Client: My starting design is an antibody Fv against a DUF427 domain-containing protein from Actinomycetes.

Target: MPKAVWNDVVVAESDDIVVLEGNKYFPRASVREDVLRPSEKHTVCLWKGRASYYSLELDGERAENAVVYYPEPKPDARTIADRVYFTRDIKILD

Starting design: VH: QVQLVQSGAEVKKPGASVKVSCKASGYTFTDYLMHWVRQAPGQGLEWMGYINPDNGKAKYNEKFKGKATMTSDTSASTAYMELSSLRSDDTAVYYCARAIDDGVWFGYWGQGTTVTVSS VL: DIVMTQSPSTLSASVGDRVTITCKASQSIRKLLAWYQQKPGKAPKLLISDASSLQSGVPSRFSGSGSGTEFTLTISSLQPDDFATYFCQQAYSRSRTFGQGTKLEIK

Folding the sequences together gives this model.
Amino acid sequence: MPKAVWNDVVVAESDDIVVLEGNKYFPRASVREDVLRPSEKHTVCLWKGRASYYSLELDGERAENAVVYYPEPKPDARTIADRVYFTRDIKILD
Amino acid sequence: QVQLVQSGAEVKKPGASVKVSCKASGYTFTDYLMHWVRQAPGQGLEWMGYINPDNGKAKYNEKFKGKATMTSDTSASTAYMELSSLRSDDTAVYYCARAIDDGVWFGYWGQGTTVTVSS
Amino acid sequence: DIVMTQSPSTLSASVGDRVTITCKASQSIRKLLAWYQQKPGKAPKLLISDASSLQSGVPSRFSGSGSGTEFTLTISSLQPDDFATYFCQQAYSRSRTFGQGTKLEIK
Repeated sequence: MPKAVWNDVVVAESDDIVVLEGNKYFPRASVREDVLRPSEKHTVCLWKGRASYYSLELDGERAENAVVYYPEPKPDARTIADRVYFTRDIKILD
Repeated sequence: QVQLVQSGAEVKKPGASVKVSCKASGYTFTDYLMHWVRQAPGQGLEWMGYINPDNGKAKYNEKFKGKATMTSDTSASTAYMELSSLRSDDTAVYYCARAIDDGVWFGYWGQGTTVTVSS
Repeated sequence: DIVMTQSPSTLSASVGDRVTITCKASQSIRKLLAWYQQKPGKAPKLLISDASSLQSGVPSRFSGSGSGTEFTLTISSLQPDDFATYFCQQAYSRSRTFGQGTKLEIK
């Protein structure tokens, strides 16, 4: 079962993964809520839409903008709706 | 096959220091964290922290900050843990451990190093 | 820290018995729990990962279950090789914690 691991802490785990442009998208519901922190960062992709971010925080450590999602994906990117992917600071284990 | 081989038993007096080594083989040393776990006589297991050999950064259980220093030598595929200002309650077996390939659980352990602190 | 409490601390049993060891967490750890076996003078051996996943080479008489705050390790028919101390461990927090151990002794 794929796992997203942040410095030996599992922050998400699911068999229900969507791969888009080499990024592994986990269901939003699979992510530990207690480590998520809101972020005001946004970026725009022409065909996926506007990306939003979360930061991760646990035990006084923080990974800024480590979680990326599209709250309103454009039609061609509907498969990543309600999903997140993780930045390179987060190791994905199979 | 993954192997972790630790340095031999140590007997120390209070106030001294000790440095325990853990030589790794059978895998790419820099790809995995090296954890340290202690077990006092007749007691359970306590996680002490880890060293990341890829970047040289350590993380400590708060209980052992200032007591333990974790380092590595990538050219020797060896992790080290130094205990300072030893007291009698530092008497324990100290293990190095590495996670399994597909998780965070300790599947590989050194044989343990007994450190005895007595006056 | 997340406190892991095992029960019983000591268990006396005979070969062939079914035994159950319980581990309680002071808060929900989802399924982020492992079980280890340790024999005297030896390092711990990982038996079960992620509450219920049996490690390769571990006999099928071992099983784990539970989620949240309560977890069990079961040995369906105790063998002579199974007399050891068993520890649970959580990895939900960065500072991992182990249960205090359950010593399984021959009756």

How does it sit?

Consultant: All structures and binding effects here come from computational predictions, not measurements. Numbering runs sequentially along each chain.

Heavy-chain Leu33, Tyr50 and Val104 gather around the target's loop residue Asp8, which forms a salt bridge with light-chain Arg96. Heavy-chain Lys59 and light-chain Arg94 pair with target Glu61, while light-chain Leu32 and Tyr92 rest against target Val10 and Arg32, respectively.

Client: What does heavy-chain Val104Gly do?

Consultant: This CDR-H3 valine lies against target Val5, Asp8 and Val10. The replacement is predicted to destabilize the complex, so the start remains the running best. No reliable pose emerges, but glycine presumably leaves the target's valines uncovered.

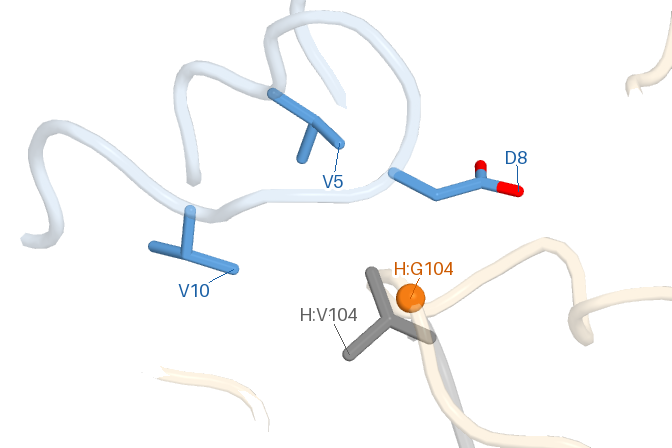
Heavy-chain Val104Gly beside target Val5, Asp8 and Val10, with the old side chain gray, the new orange and the target blue. In every panel, a dashed line is a polar contact in that particular model; a bond that most other predictions lack is treated as absent in the text.

Client: And light-chain Arg94Leu?

Consultant: Besides pairing with target Glu61, this CDR-L3 arginine makes a backbone hydrogen bond to target Asp59. Leucine is predicted to stabilize the complex greatly and is carried forward. It keeps that bond and nestles among target Asn7, Val9, Leu58, Asp59 and Glu61. Heavy-chain His35 and Tyr50 also gain hydrogen bonds to target Asp8 and Asn7, respectively. Covering this partly nonpolar patch probably outweighs the lost salt bridge.

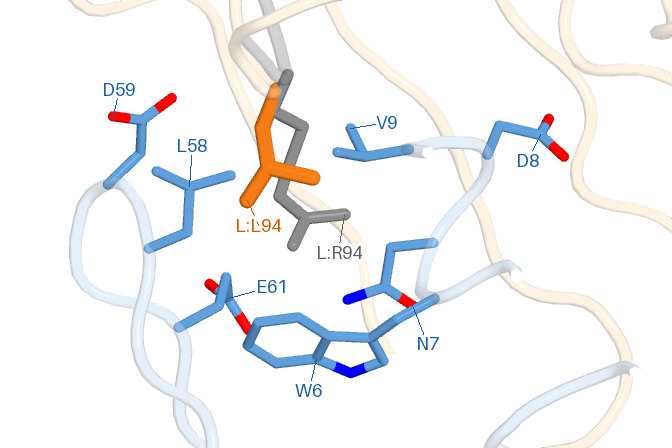
Light-chain Arg94Leu with target Asn7, Val9, Leu58, Asp59 and Glu61.

Client: What about heavy-chain Tyr50Thr?

Consultant: The CDR-H2 tyrosine now touches and hydrogen-bonds to target Asn7. Threonine is predicted to destabilize the complex severely. There is no trustworthy pose, though threonine may be too short to replace the ring.

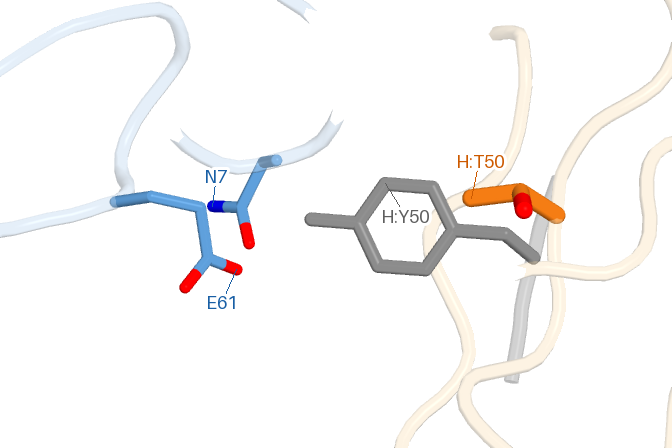
Heavy-chain Tyr50Thr near target Asn7 and Glu61.

Client: Light-chain Tyr92Asp?

Consultant: This CDR-L3 tyrosine leans on target Arg32 and makes a backbone hydrogen bond to it. A large destabilization is predicted. Aspartate keeps the bond and adds a salt bridge to that arginine, but the pose shifts. Charge pairing seems a poor substitute for a broad aromatic face.

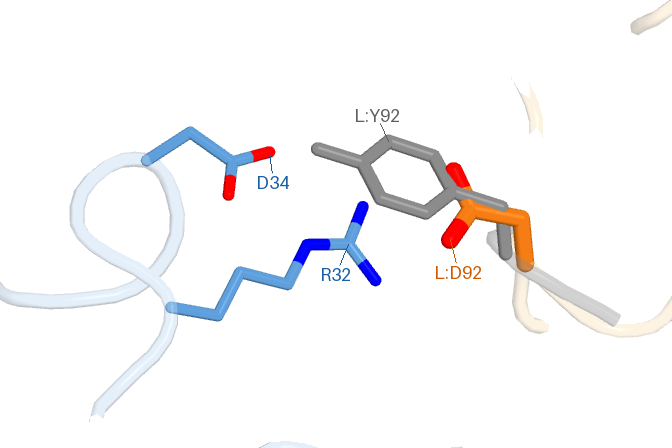
Light-chain Tyr92Asp with target Arg32 and Asp34.

Client: How does light-chain Ala91His fare?

Consultant: The alanine, also in CDR-L3, only grazes target Val9. Histidine is predicted to destabilize the complex strongly. It contacts target Val9 and bonds to the backbone of target Val10, but light-chain Leu32 loses target Val10, and light-chain Leu94 loses target Asn7 and Val9. The added bulk probably crowds its neighbors.

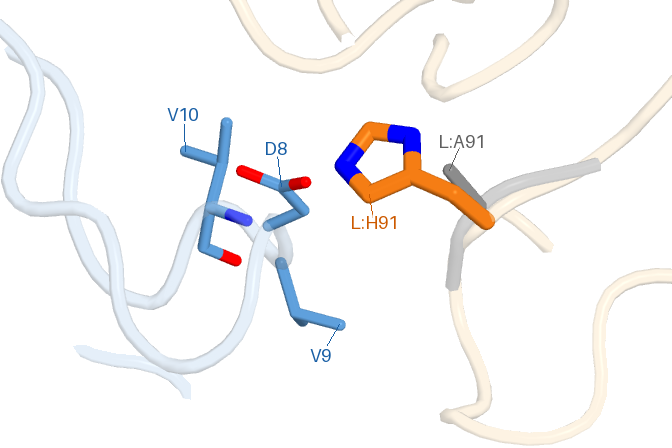
Light-chain Ala91His beside target Asp8, Val9 and Val10.

Client: Heavy-chain His35Asn + light-chain Tyr92Gln?

Consultant: The CDR-H1 histidine hydrogen-bonds to target Asp8, and the tyrosine lies against target Arg32. Together the replacements are predicted to destabilize the complex greatly. With two changes and no dependable pose, neither can be singled out.

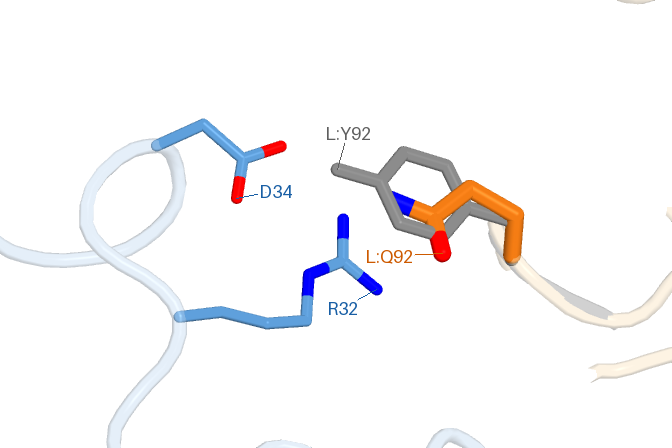
Light-chain Tyr92Gln near target Arg32 and Asp34, with the variant overlaid on the earlier pose.

Client: What happens with light-chain Arg96Leu?

Consultant: In the running best, this CDR-L3 arginine hydrogen-bonds to the backbone of target Asp8. The prediction is a much less stable complex. The pose is uncertain, but leucine's side chain offers neither a hydrogen bond nor a positive charge, which may matter beside this acidic loop.

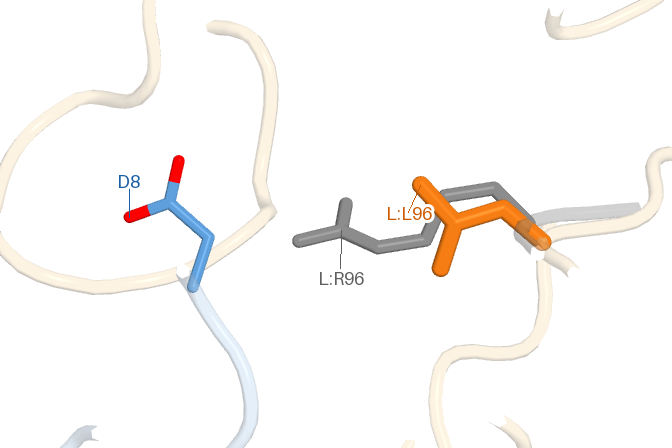
Light-chain Arg96Leu near target Asp8, with the variant overlaid on the earlier pose.

Client: And light-chain Leu32Tyr?

Consultant: The CDR-L1 leucine covers target Val10. Tyrosine is predicted to stabilize the complex and joins light-chain Leu94 in the running best. It preserves that contact and hydrogen-bonds to target Glu13, which also gains a salt bridge with light-chain Lys31. A ring with a polar tip likely suits these neighboring nonpolar and acidic strand residues.

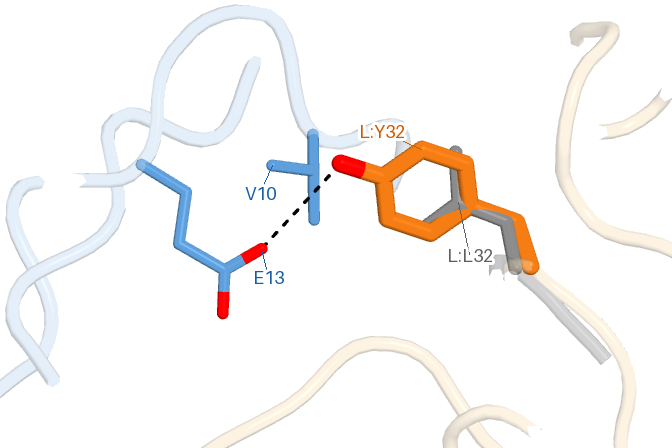
Light-chain Leu32Tyr with target Val10 and Glu13.

Client: Heavy-chain Val104Asn + light-chain Leu94Phe?

Consultant: The valine now meets target Val5, Asp8 and Val9, while the leucine occupies the patch around target Leu58. This design is predicted to destabilize the complex sharply. Phenylalanine retains leucine's contacts and adds target Trp6, but asparagine only skims the surface. Lost nonpolar packing could be responsible, though the two effects cannot be separated.

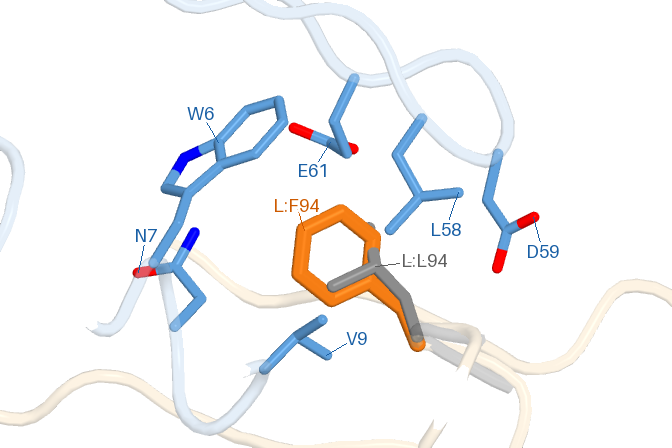
Light-chain Leu94Phe with target Trp6, Val9, Leu58 and Glu61.

Client: What if light-chain Leu94Arg restores the arginine?

Consultant: Leucine touches target Asn7, Val9, Leu58, Asp59 and Glu61. Reverting is predicted to destabilize the complex. Arginine bonds to the backbone of target Trp6 and Asn7 and pairs with target Glu61, but heavy-chain Lys59 loses its own bridge there, and light-chain Ser95 loses a backbone bond to target Asp59. Arginine apparently trades polar contacts where leucine fits better.

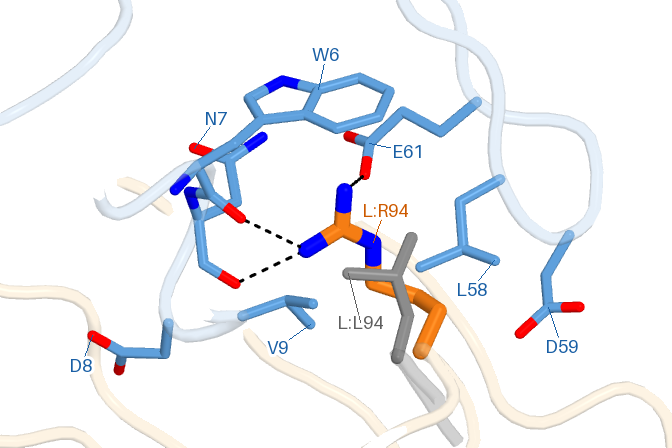
Light-chain Leu94Arg with target Trp6, Asn7, Asp59 and Glu61.

Client: Heavy-chain Tyr50Ser + Gly103Trp?

Consultant: The tyrosine holds target Asn7, and the CDR-H3 glycine just brushes target Leu93. The pair is predicted to destabilize the complex greatly. Tryptophan reaches target Val5, Lys91 and Leu93, but serine makes no lasting contact, and heavy-chain Val104 loses target Asp8 and Val9. The missing ring, the added bulk or both may be responsible.

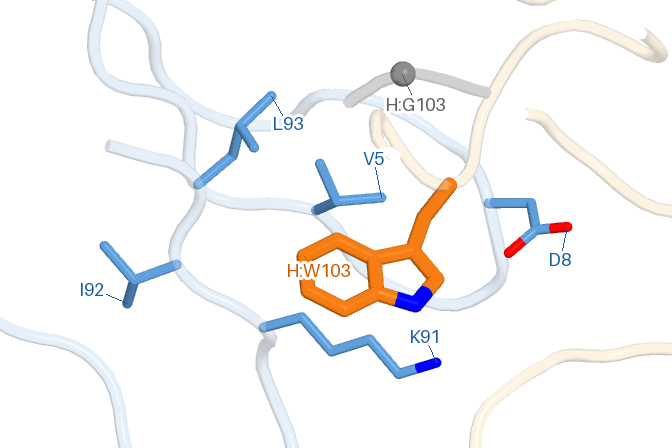
Heavy-chain Gly103Trp near target Val5, Lys91 and Leu93, with the old binder overlaid on the new pose.

Client: How does heavy-chain Val104Gly behave in the current running best?

Consultant: Here valine contacts target Val5, Asp8 and Val9. Glycine is again predicted to destabilize the complex. It scarcely reaches target Asp8, and new salt bridges from heavy-chain Asp102 and light-chain Asp50 to target Lys3 apparently cannot repay the lost packing.

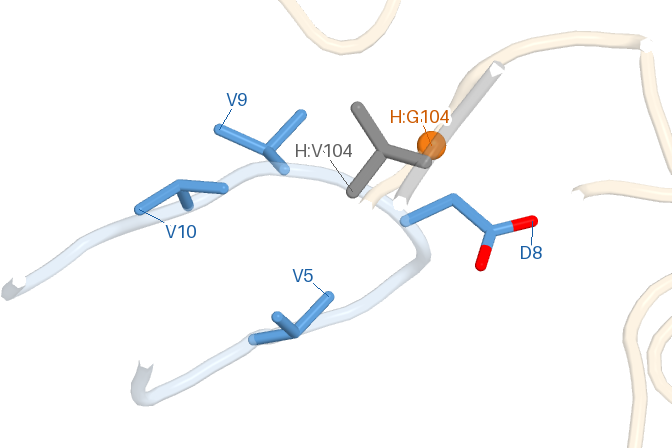
Heavy-chain Val104Gly with target Val5, Asp8, Val9 and Val10.

Client: Heavy-chain Ala99Arg + Ile100Ser?

Consultant: Both lie in CDR-H3, where alanine grazes target Asp8 and isoleucine has no consistent contact. The pair is predicted to stabilize the complex, and both enter the running best. Arginine lies against target Asp8 and Leu93, forming a salt bridge with the aspartate, while heavy-chain Val104 regains target Val10. That bridge is a plausible reason, but serine, despite finding no regular target partner, may contribute indirectly.

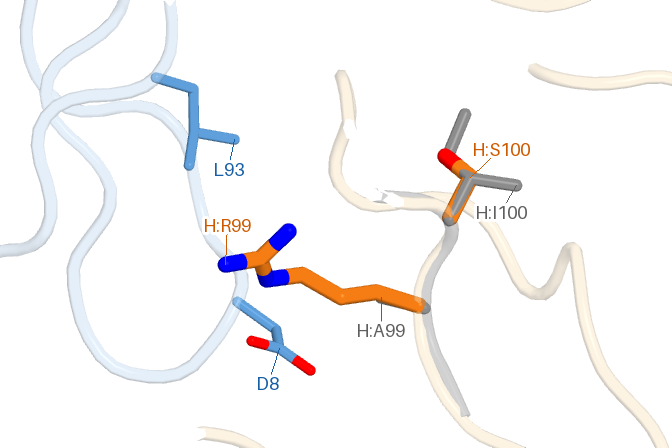
Heavy-chain Ala99Arg + Ile100Ser with target Asp8 and Leu93.

Client: What about light-chain Tyr92Phe?

Consultant: Tyrosine still rests on target Arg32, with its backbone hydrogen bond. Predicted stability is about the same, so the running best stands. Phenylalanine keeps both contacts, suggesting that the ring matters more than the hydroxyl.

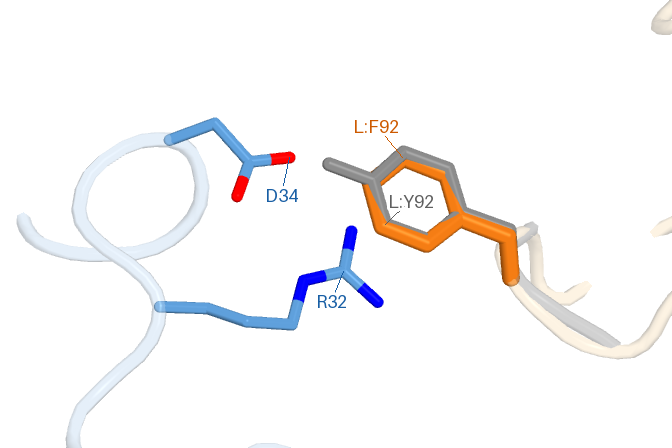
Light-chain Tyr92Phe beside target Arg32 and Asp34.

Client: Heavy-chain Asp102Trp?

Consultant: This CDR-H3 aspartate has only glancing contact with target Lys3 and Leu93. Tryptophan is predicted to leave stability essentially unchanged and is not kept. It meets the target's terminal Asp94, perhaps too peripheral to matter.

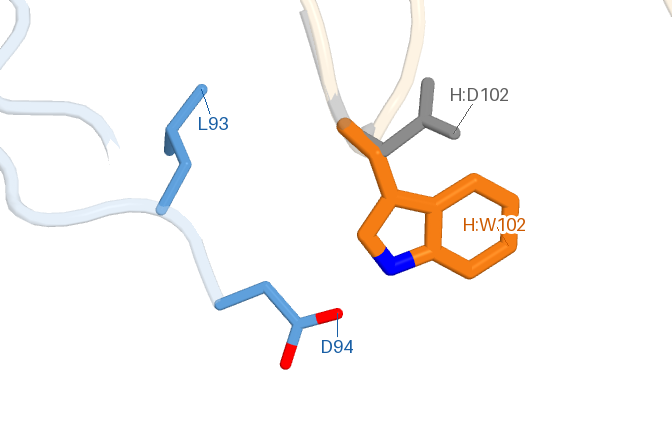
Heavy-chain Asp102Trp near target Leu93 and Asp94.

Client: And heavy-chain Asp31Asn?

Consultant: The CDR-H1 aspartate hardly reaches target Lys91. The predicted effect is roughly neutral, so aspartate stays. Asparagine adds a backbone hydrogen bond to that lysine, and the contacts do not explain why this brings no gain.

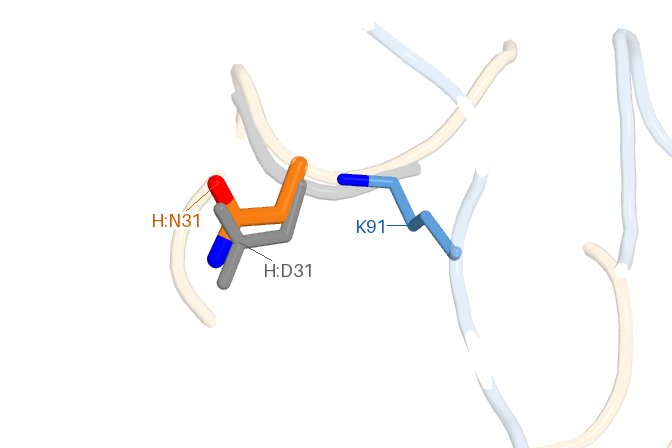
Heavy-chain Asp31Asn beside target Lys91.

Client: What does heavy-chain Tyr50Phe do?

Consultant: Tyrosine both touches and hydrogen-bonds to target Asn7. The complex is predicted to be about as stable, and tyrosine is retained. Phenylalanine loses the bond but keeps the packing, so the ring is probably what threonine and serine lack.

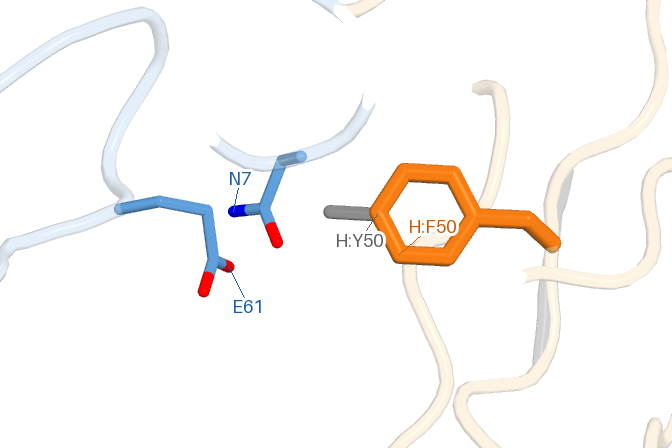
Heavy-chain Tyr50Phe with target Asn7 and Glu61.

Client: Heavy-chain Lys59Tyr?

Consultant: This CDR-H2 lysine bonds to the backbone of target Asp59 and lies along target Glu61 in a salt bridge. Little change in stability is predicted, leaving the running best in place. Tyrosine keeps the hydrogen bond and packing without the bridge, which may be dispensable or offset by new contacts from light-chain Arg96 to target Asn7 and Asp8.

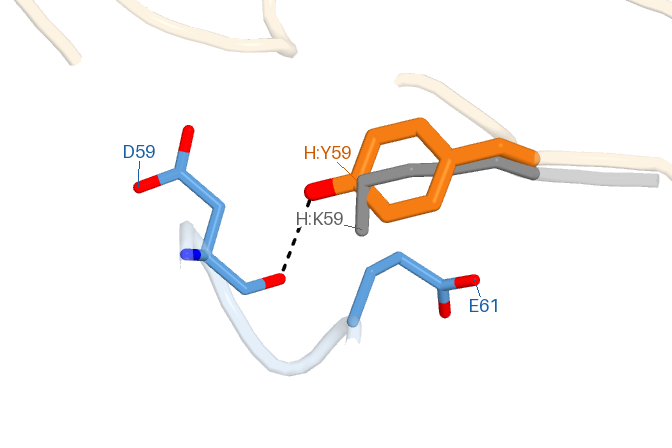
Heavy-chain Lys59Tyr with target Asp59 and Glu61.

Client: Which design ranks best overall?

Consultant: The one carrying light-chain Leu32Tyr + Arg94Leu and heavy-chain Ala99Arg + Ile100Ser. It is predicted to form a far more stable complex than the start, with a confidently modelled interface.

Its sequence: VH: QVQLVQSGAEVKKPGASVKVSCKASGYTFTDYLMHWVRQAPGQGLEWMGYINPDNGKAKYNEKFKGKATMTSDTSASTAYMELSSLRSDDTAVYYCARRSDDGVWFGYWGQGTTVTVSS VL: DIVMTQSPSTLSASVGDRVTITCKASQSIRKYLAWYQQKPGKAPKLLISDASSLQSGVPSRFSGSGSGTEFTLTISSLQPDDFATYFCQQAYSLSRTFGQGTKLEIK

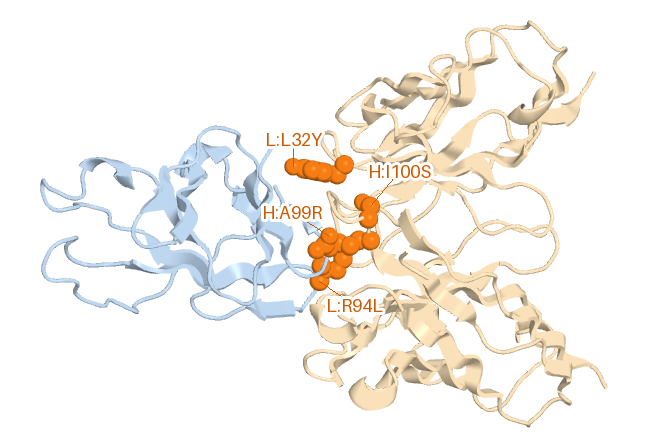
The whole final complex, with the target pale blue, the binder pale orange and side chains that differ from the start as orange spheres.

Client: So what does this target want from a binder?

Consultant: The predictions favor polar and positive partners around target Asp8: heavy-chain His35 and Arg99, though neither is varied alone, and light-chain Arg96. They favor medium-sized nonpolar side chains over the target's valines and Leu58, supplied by heavy-chain Val104 and light-chain Leu94. Aromatic rings suit heavy-chain position 50, against target Asn7, and light-chain position 92, against target Arg32, while light-chain Tyr32 spans target Val10 and Glu13.

They disfavor shrinking those rings, stripping heavy-chain Val104, putting leucine at light-chain position 96 or crowding light-chain position 91. An extra salt bridge is not expected to help when it costs close packing.